# A two-helix minibinder against pleckstrin homology domain-containing family J member 1

The surface this binder covered on pleckstrin homology domain-containing family J member 1 was long and largely helical. It ran from a patch formed by the target's N-terminal segment and a nearby loop, along a helix in its C-terminal portion, to the residues just beyond that helix. The 67-residue minibinder laid two helices across it.

Target sequence: MRYNDKELQALSRQPAEMAAELGMRGPKKGSVVKRRLVKLVVNFLFYFRTDEAEPIGALLLEHCRVIHEEPNSFSISFLEDPERKYHFECCSEEQCQQWMAALRQASYEFMRRSLIFYRNEIQKMTGKDPLEQYGISEEARFQLSGLKA

Starting binder sequence: NSNMSPSEAMAAASRTLKAEHKELLAFARNLRKRYEAEGQDQKYIDLARETEEASALNIRRAEDYLQ

This is the structural model for those sequences.
Amino acid sequence: MRYNDKELQALSRQPAEMAAELGMRGPKKGSVVKRRLVKLVVNFLFYFRTDEAEPIGALLLEHCRVIHEEPNSFSISFLEDPERKYHFECCSEEQCQQWMAALRQASYEFMRRSLIFYRNEIQKMTGKDPLEQYGISEEARFQLSGLKA
Amino acid sequence: NSNMSPSEAMAAASRTLKAEHKELLAFARNLRKRYEAEGQDQKYIDLARETEEASALNIRRAEDYLQ
Repeated sequence: MRYNDKELQALSRQPAEMAAELGMRGPKKGSVVKRRLVKLVVNFLFYFRTDEAEPIGALLLEHCRVIHEEPNSFSISFLEDPERKYHFECCSEEQCQQWMAALRQASYEFMRRSLIFYRNEIQKMTGKDPLEQYGISEEARFQLSGLKA
Repeated sequence: NSNMSPSEAMAAASRTLKAEHKELLAFARNLRKRYEAEGQDQKYIDLARETEEASALNIRRAEDYLQ
């Protein structure tokens, strides 16, 4: 799925699920860690210069891996572009774990997989499909992927 | 539909996921309460509770997009 610049700027102004000032380093060789305001909004991670309202950029948290790094750090890499790796430094291991959990759960893919997983587990336990009134085709319910070839 | 912008498509998907997770949450909450009253095995109560928690989180995430 693709967003234009106007949509991204508007989304960046919505209330964040999480926001903090973190150390952040981009994927370019020789880049250095800089302080950034980092905001999680839906499935986007926006990052800002600490004194500016417009974002420097955004990471779409789909088809990515969030990996723990030592100390108190994590990285985000993208399955389709493994060299595109962003490094983040937190102030504590607790903050690091909170960010990693939120980022891993933010994707549309996670929400869909979570729905399917728990529906299946409940059906195994009870013999009843808790979503039976919503129809049966998972592809028909989640049309975003079908329109972006 | 093919004429929908990316943000409109995401909003439509978010509304659908929100509705589905609400139904799953309601089912799981009723199930947990019933199983607790019946004294069912803890593993069944735990799965129902876990389902409630996961669905509640995903409902909040979907709501954030729709604002």

All structures and outcomes here came from computational prediction, and none was measured at the bench.

## The first helix and the binder's C-terminal end

The first design carried the binder mutation Leu24Tyr and was far inferior to the start by the score. Leu24, in the first helix, had rested against target Pro130. With tyrosine, the binder could not be placed reliably, so there were no new contacts to interpret, though the larger ring may have been hard to accommodate.

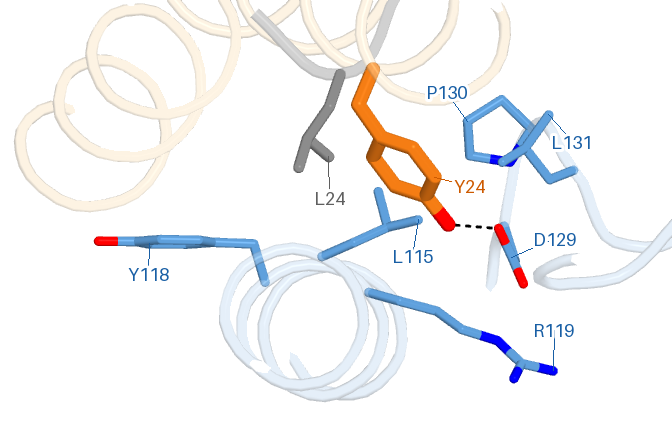
Leu24Tyr, with the old side chain in gray, the new one in orange, and target residues including Leu115, Arg119 and Pro130 in blue. Each close-up shows one of several predicted models, with close polar atoms joined by dashes; the text goes by what most predictions agree on, which may be fewer bonds.

Gln67Val, at the binder's C terminus, left the score essentially unchanged. The glutamine had only grazed target Gln14, and valine found no lasting partner, so there was probably little to lose. The start remained the best design so far.

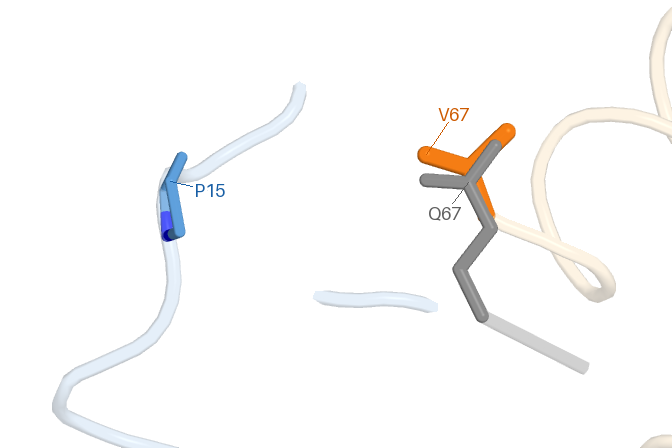
Gln67Val beside target Pro15.

Thr16Ser, in the first helix, was also computed to be neutral. Threonine had made no consistent contact, and serine merely brushed target Ile136. Elsewhere, binder Arg61 traded target Gln105 for Glu62 and Phe110, and binder Pro6 left target Arg2, with no net benefit.

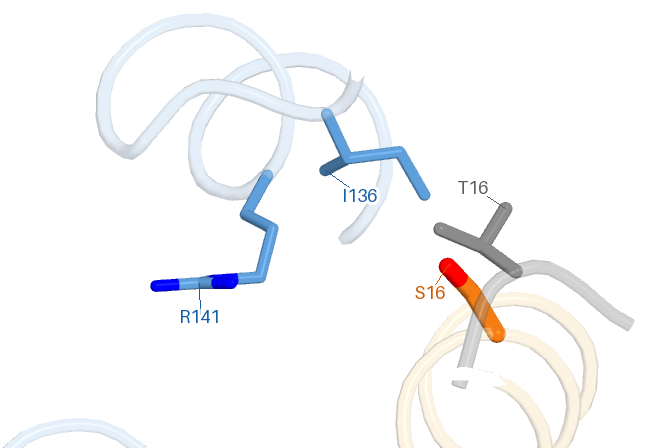
Thr16Ser with target Ile136 and Arg141.

With Glu23Val, the design scored about level with the start. Both side chains lay against target Leu131 and Tyr134, which suggested that this first-helix position could do its packing without a charge. The mutation was not kept.

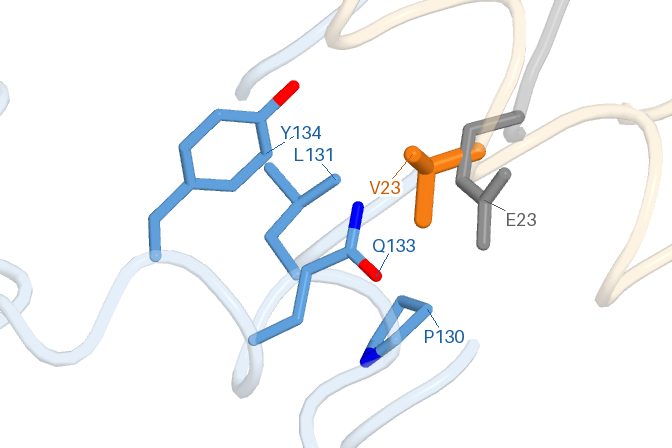
Glu23Val among target Pro130, Leu131, Gln133 and Tyr134.

Tyr65Ser, near the end of the second helix, made no appreciable difference to the score. Serine gave up the tyrosine's hydrogen bond to target Tyr3 and its packing against Val42. The binder shifted, however, and its first helix picked up contacts with target Leu115 and Ile136, which may have compensated.

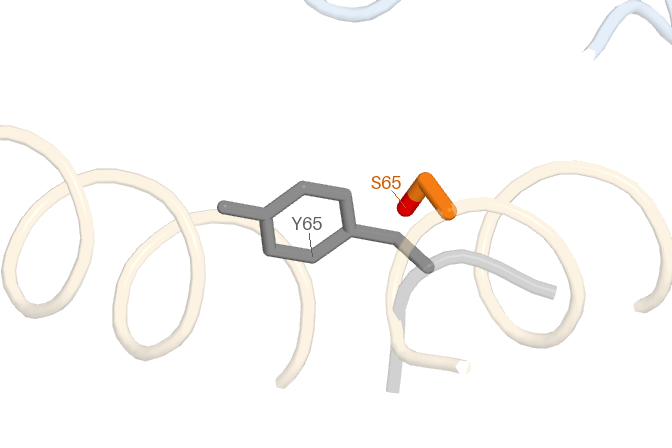
Tyr65Ser, with the old binder laid onto the new pose and no target residue near enough to draw.

Its neighbor's mutation, Asp64Ile, was computed to be favorable. Aspartate had scarcely reached target Val42, whereas isoleucine packed against both Val42 and Gln14. A branched hydrocarbon probably suited the valine better than a carboxylate, which is costly to take out of water. Although binder Asn58 lost its hydrogen bond to target Ser114, this became the best design so far, and Ile64 was carried forward.

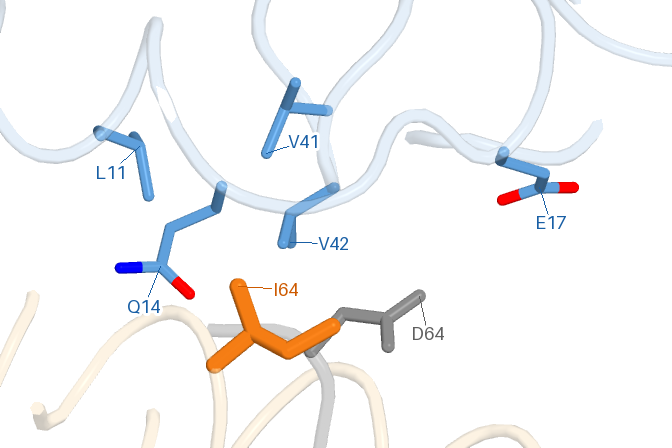
Asp64Ile with target Leu11, Gln14, Glu17, Val41 and Val42.

## Along the target helix, from Tyr108 toward Pro130

On that background, Ala9Arg was neither superior nor inferior by the score. Neither side chain engaged the target steadily from this spot early in the first helix, and alanine stayed.

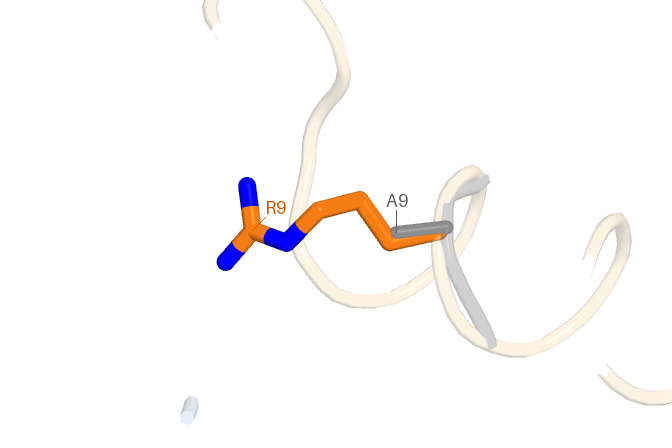
Ala9Arg, with no target residue close enough to be shown.

Met10His and Phe27Arg, made together in the first helix, were computed to be unfavorable. Met10 had touched target Met1, Tyr3 and Tyr108, and histidine kept only Tyr108. Phe27 had covered target Ile122, Lys128 and Pro130, and arginine kept only Pro130. Thinner hydrophobic packing was a plausible cause, but the loss could not be assigned to either mutation alone.

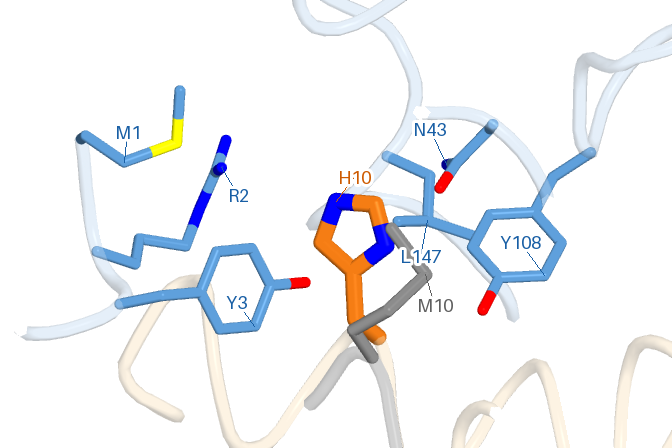
Met10His with target residues including Met1, Tyr3 and Tyr108.

Leu17Glu scored on a par with the best design so far and was not retained. Leucine had packed against target Tyr108 and Arg112. Glutamate held on to Tyr108 and formed a salt bridge with Arg112, which perhaps offset the cost of bringing a charge into the interface.

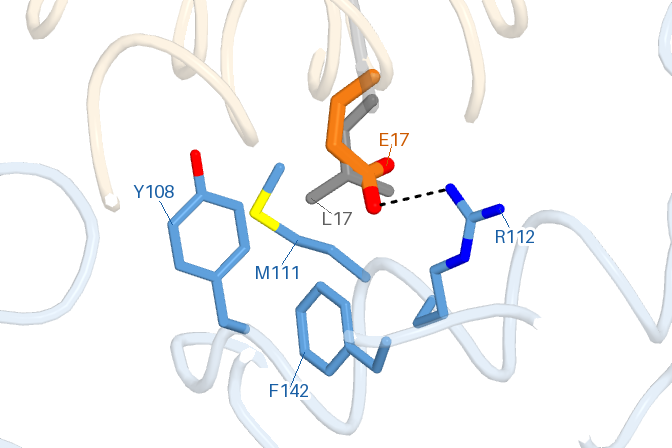
Leu17Glu with target Tyr108, Met111, Arg112 and Phe142.

Leu24Tyr, now tried alongside Ile64, was computed to be strongly unfavorable. Tyrosine preserved the leucine's contacts with target Leu115 and Pro130, added Arg119 and Leu131, and hydrogen-bonded to the Arg119 backbone. These contacts did not explain the drop. One possibility was that a rigid ring with a polar tip fitted poorly, however much it touched.

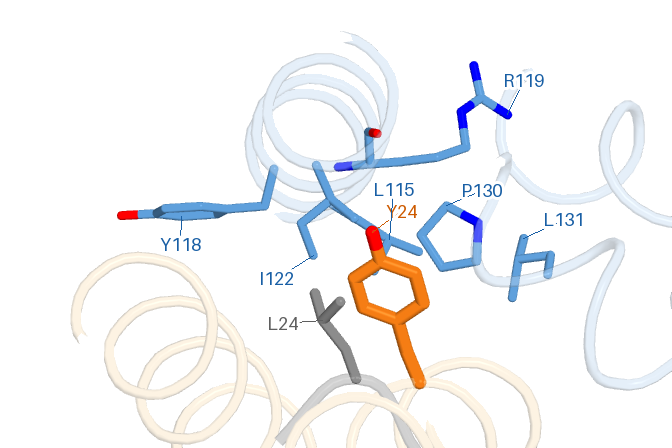
Leu24Tyr among target Leu115, Tyr118, Arg119, Ile122, Pro130 and Leu131.

The design combining Leu17Met and Glu50Trp was superior by the score. Methionine kept target Tyr108 and exchanged Arg112 for Met111. In the second helix, tryptophan lay against target Tyr118 as glutamate had, presumably offering a broader nonpolar face. Binder Glu20 also gained a contact with target Ile136. Either mutation or both could have been responsible, and both joined Ile64 in the best design so far.

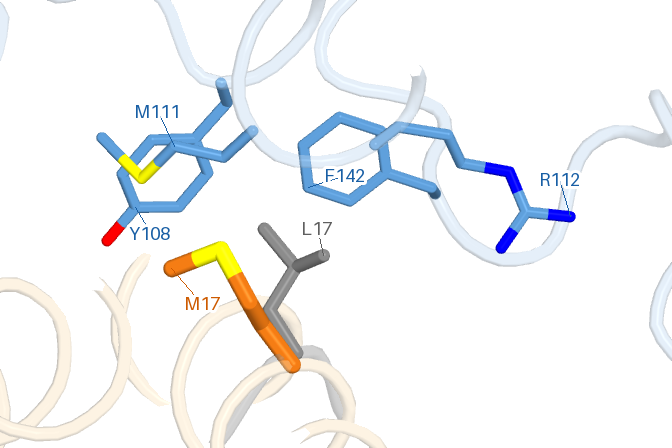
Leu17Met with target Tyr108, Met111, Arg112 and Phe142.

## The end of the second helix

Pairing Ile64Met with Tyr65Asp gave a design far inferior by the score. The binder shifted, and its residue 64 left target Gln14 and Val42 for target Arg65. Binder Tyr65 had packed against target Leu11, Val42, Asn43 and Tyr108, with a hydrogen bond to Asn43, whereas aspartate touched and hydrogen-bonded only to Tyr108. Since serine had been tolerated at position 65 in the starting design, losing the ring might not have been the whole story. The new charge or the loss of Ile64 could also have mattered.

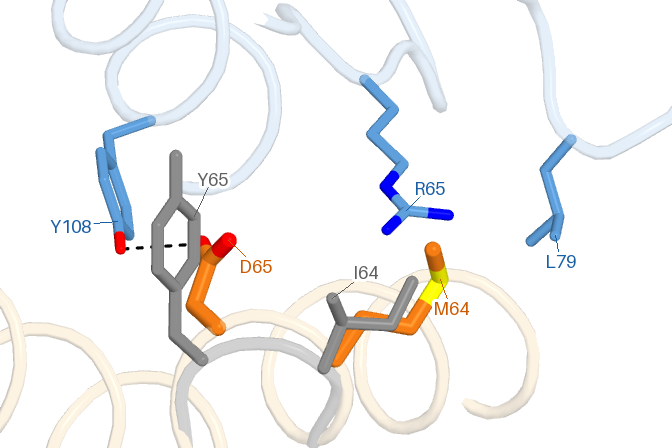
Ile64Met and Tyr65Asp with target Arg65, Leu79 and Tyr108, the old binder laid onto the new pose.

Arg61Asn alone was computed to be highly unfavorable. The arginine had formed a salt bridge with target Glu17, hydrogen-bonded to the Gln105 backbone and packed against Val42 and Met111. In a shifted pose, asparagine kept target Met111 but otherwise turned to His63, Ser107 and the Cys64 backbone. The distant salt bridge from binder Glu20 to target Arg112 also disappeared. Arginine's reach and charge probably helped to position the whole binder, and it stayed.

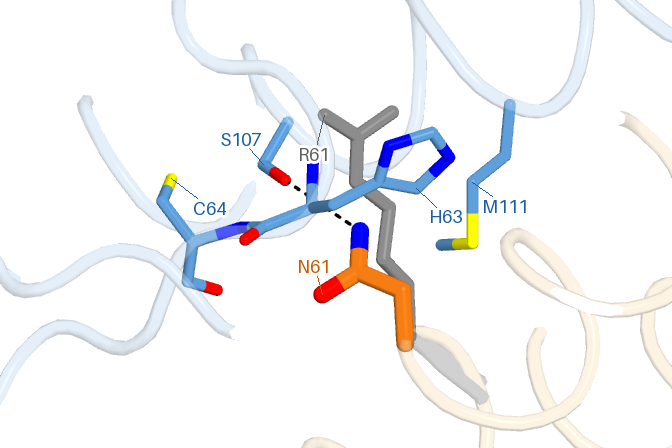
Arg61Asn with target His63, Cys64, Ser107 and Met111, the old binder laid onto the new pose.

## The patches around target Pro130 and Tyr108

Leu24Met with Tyr44Lys left the score about where it was, and neither was kept. Methionine retained target Leu115 and Pro130 and also reached Tyr118, Arg119 and Leu131. Lysine, in the second helix, leaned on target Met125 as tyrosine had. Unless the two effects cancelled, position 24 seemed to accept a flexible nonpolar chain much more readily than tyrosine.

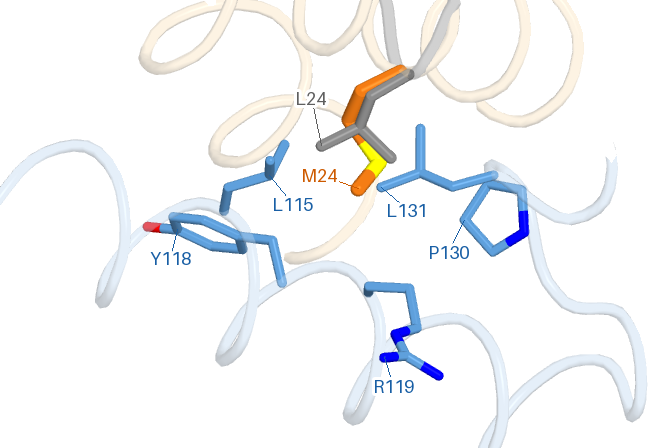
Leu24Met among target Leu115, Tyr118, Arg119, Pro130 and Leu131.

Ser14Phe, in the first helix, was superior by the score. Serine had hydrogen-bonded to target Tyr108, while phenylalanine packed against Val42, Tyr108 and Met111 together. Covering that hydrophobic patch apparently outweighed losing the bond, even as binder Tyr65 gave up its hydrogen bond to target Asn43 and its contact with Tyr108. Phe14 entered the best design so far.

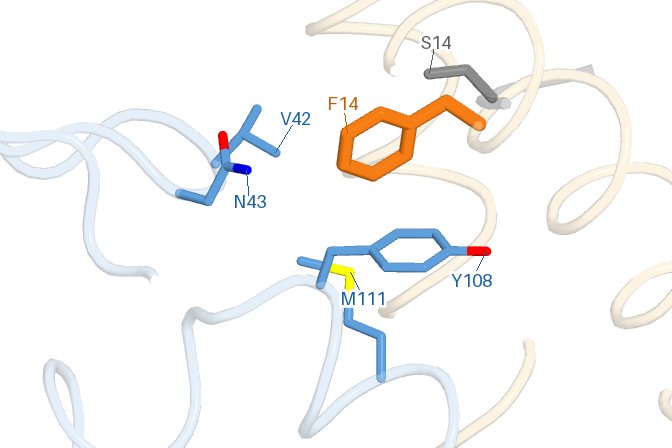
Ser14Phe with target Val42, Asn43, Tyr108 and Met111.

Next door, Ala13Gly was computed to be neutral and was set aside. Alanine's packing against target Tyr108 gave way to a hydrogen bond from the glycine backbone to the same residue, seemingly an even trade.

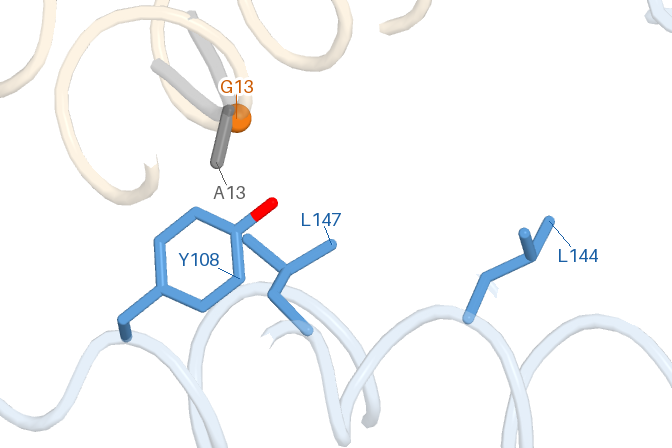
Ala13Gly with target Tyr108, Leu144 and Leu147.

## The whole interface

The best design overall carried Ser14Phe, Leu17Met, Glu50Trp and Asp64Ile. It was far superior to the start by the score, and its interface was predicted with confidence.

Final binder sequence: NSNMSPSEAMAAAFRTMKAEHKELLAFARNLRKRYEAEGQDQKYIDLARWTEEASALNIRRAEIYLQ

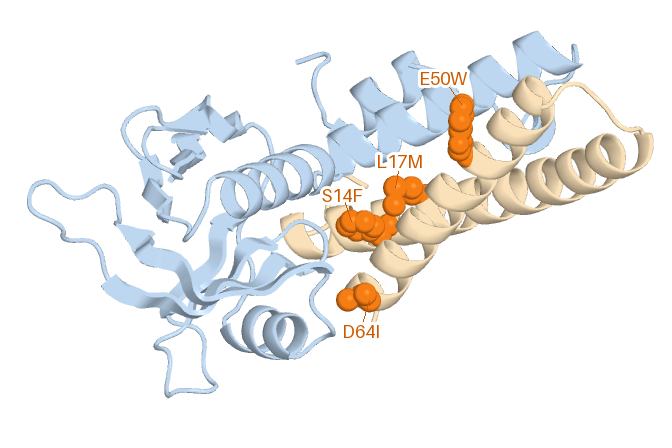
The final complex, with the target in pale blue, the binder in pale orange and the side chains that differ from the start as orange spheres.

The predictions favored hydrophobic cover for target Val42, Tyr108 and Met111, most clearly from binder Phe14 and Ile64, together with a long, positive Arg61 near target Glu17. They favored Met17 and Trp50 as a pair, the latter against target Tyr118, and a leucine or methionine at binder position 24 against target Leu115 and Pro130. Binder positions 9, 13, 16, 23, 44 and 67 tolerated the replacements tried. The changes to avoid were tyrosine at 24, asparagine at 61, the joint replacement of Met10 and Phe27 with polar residues, and Met64 combined with Asp65.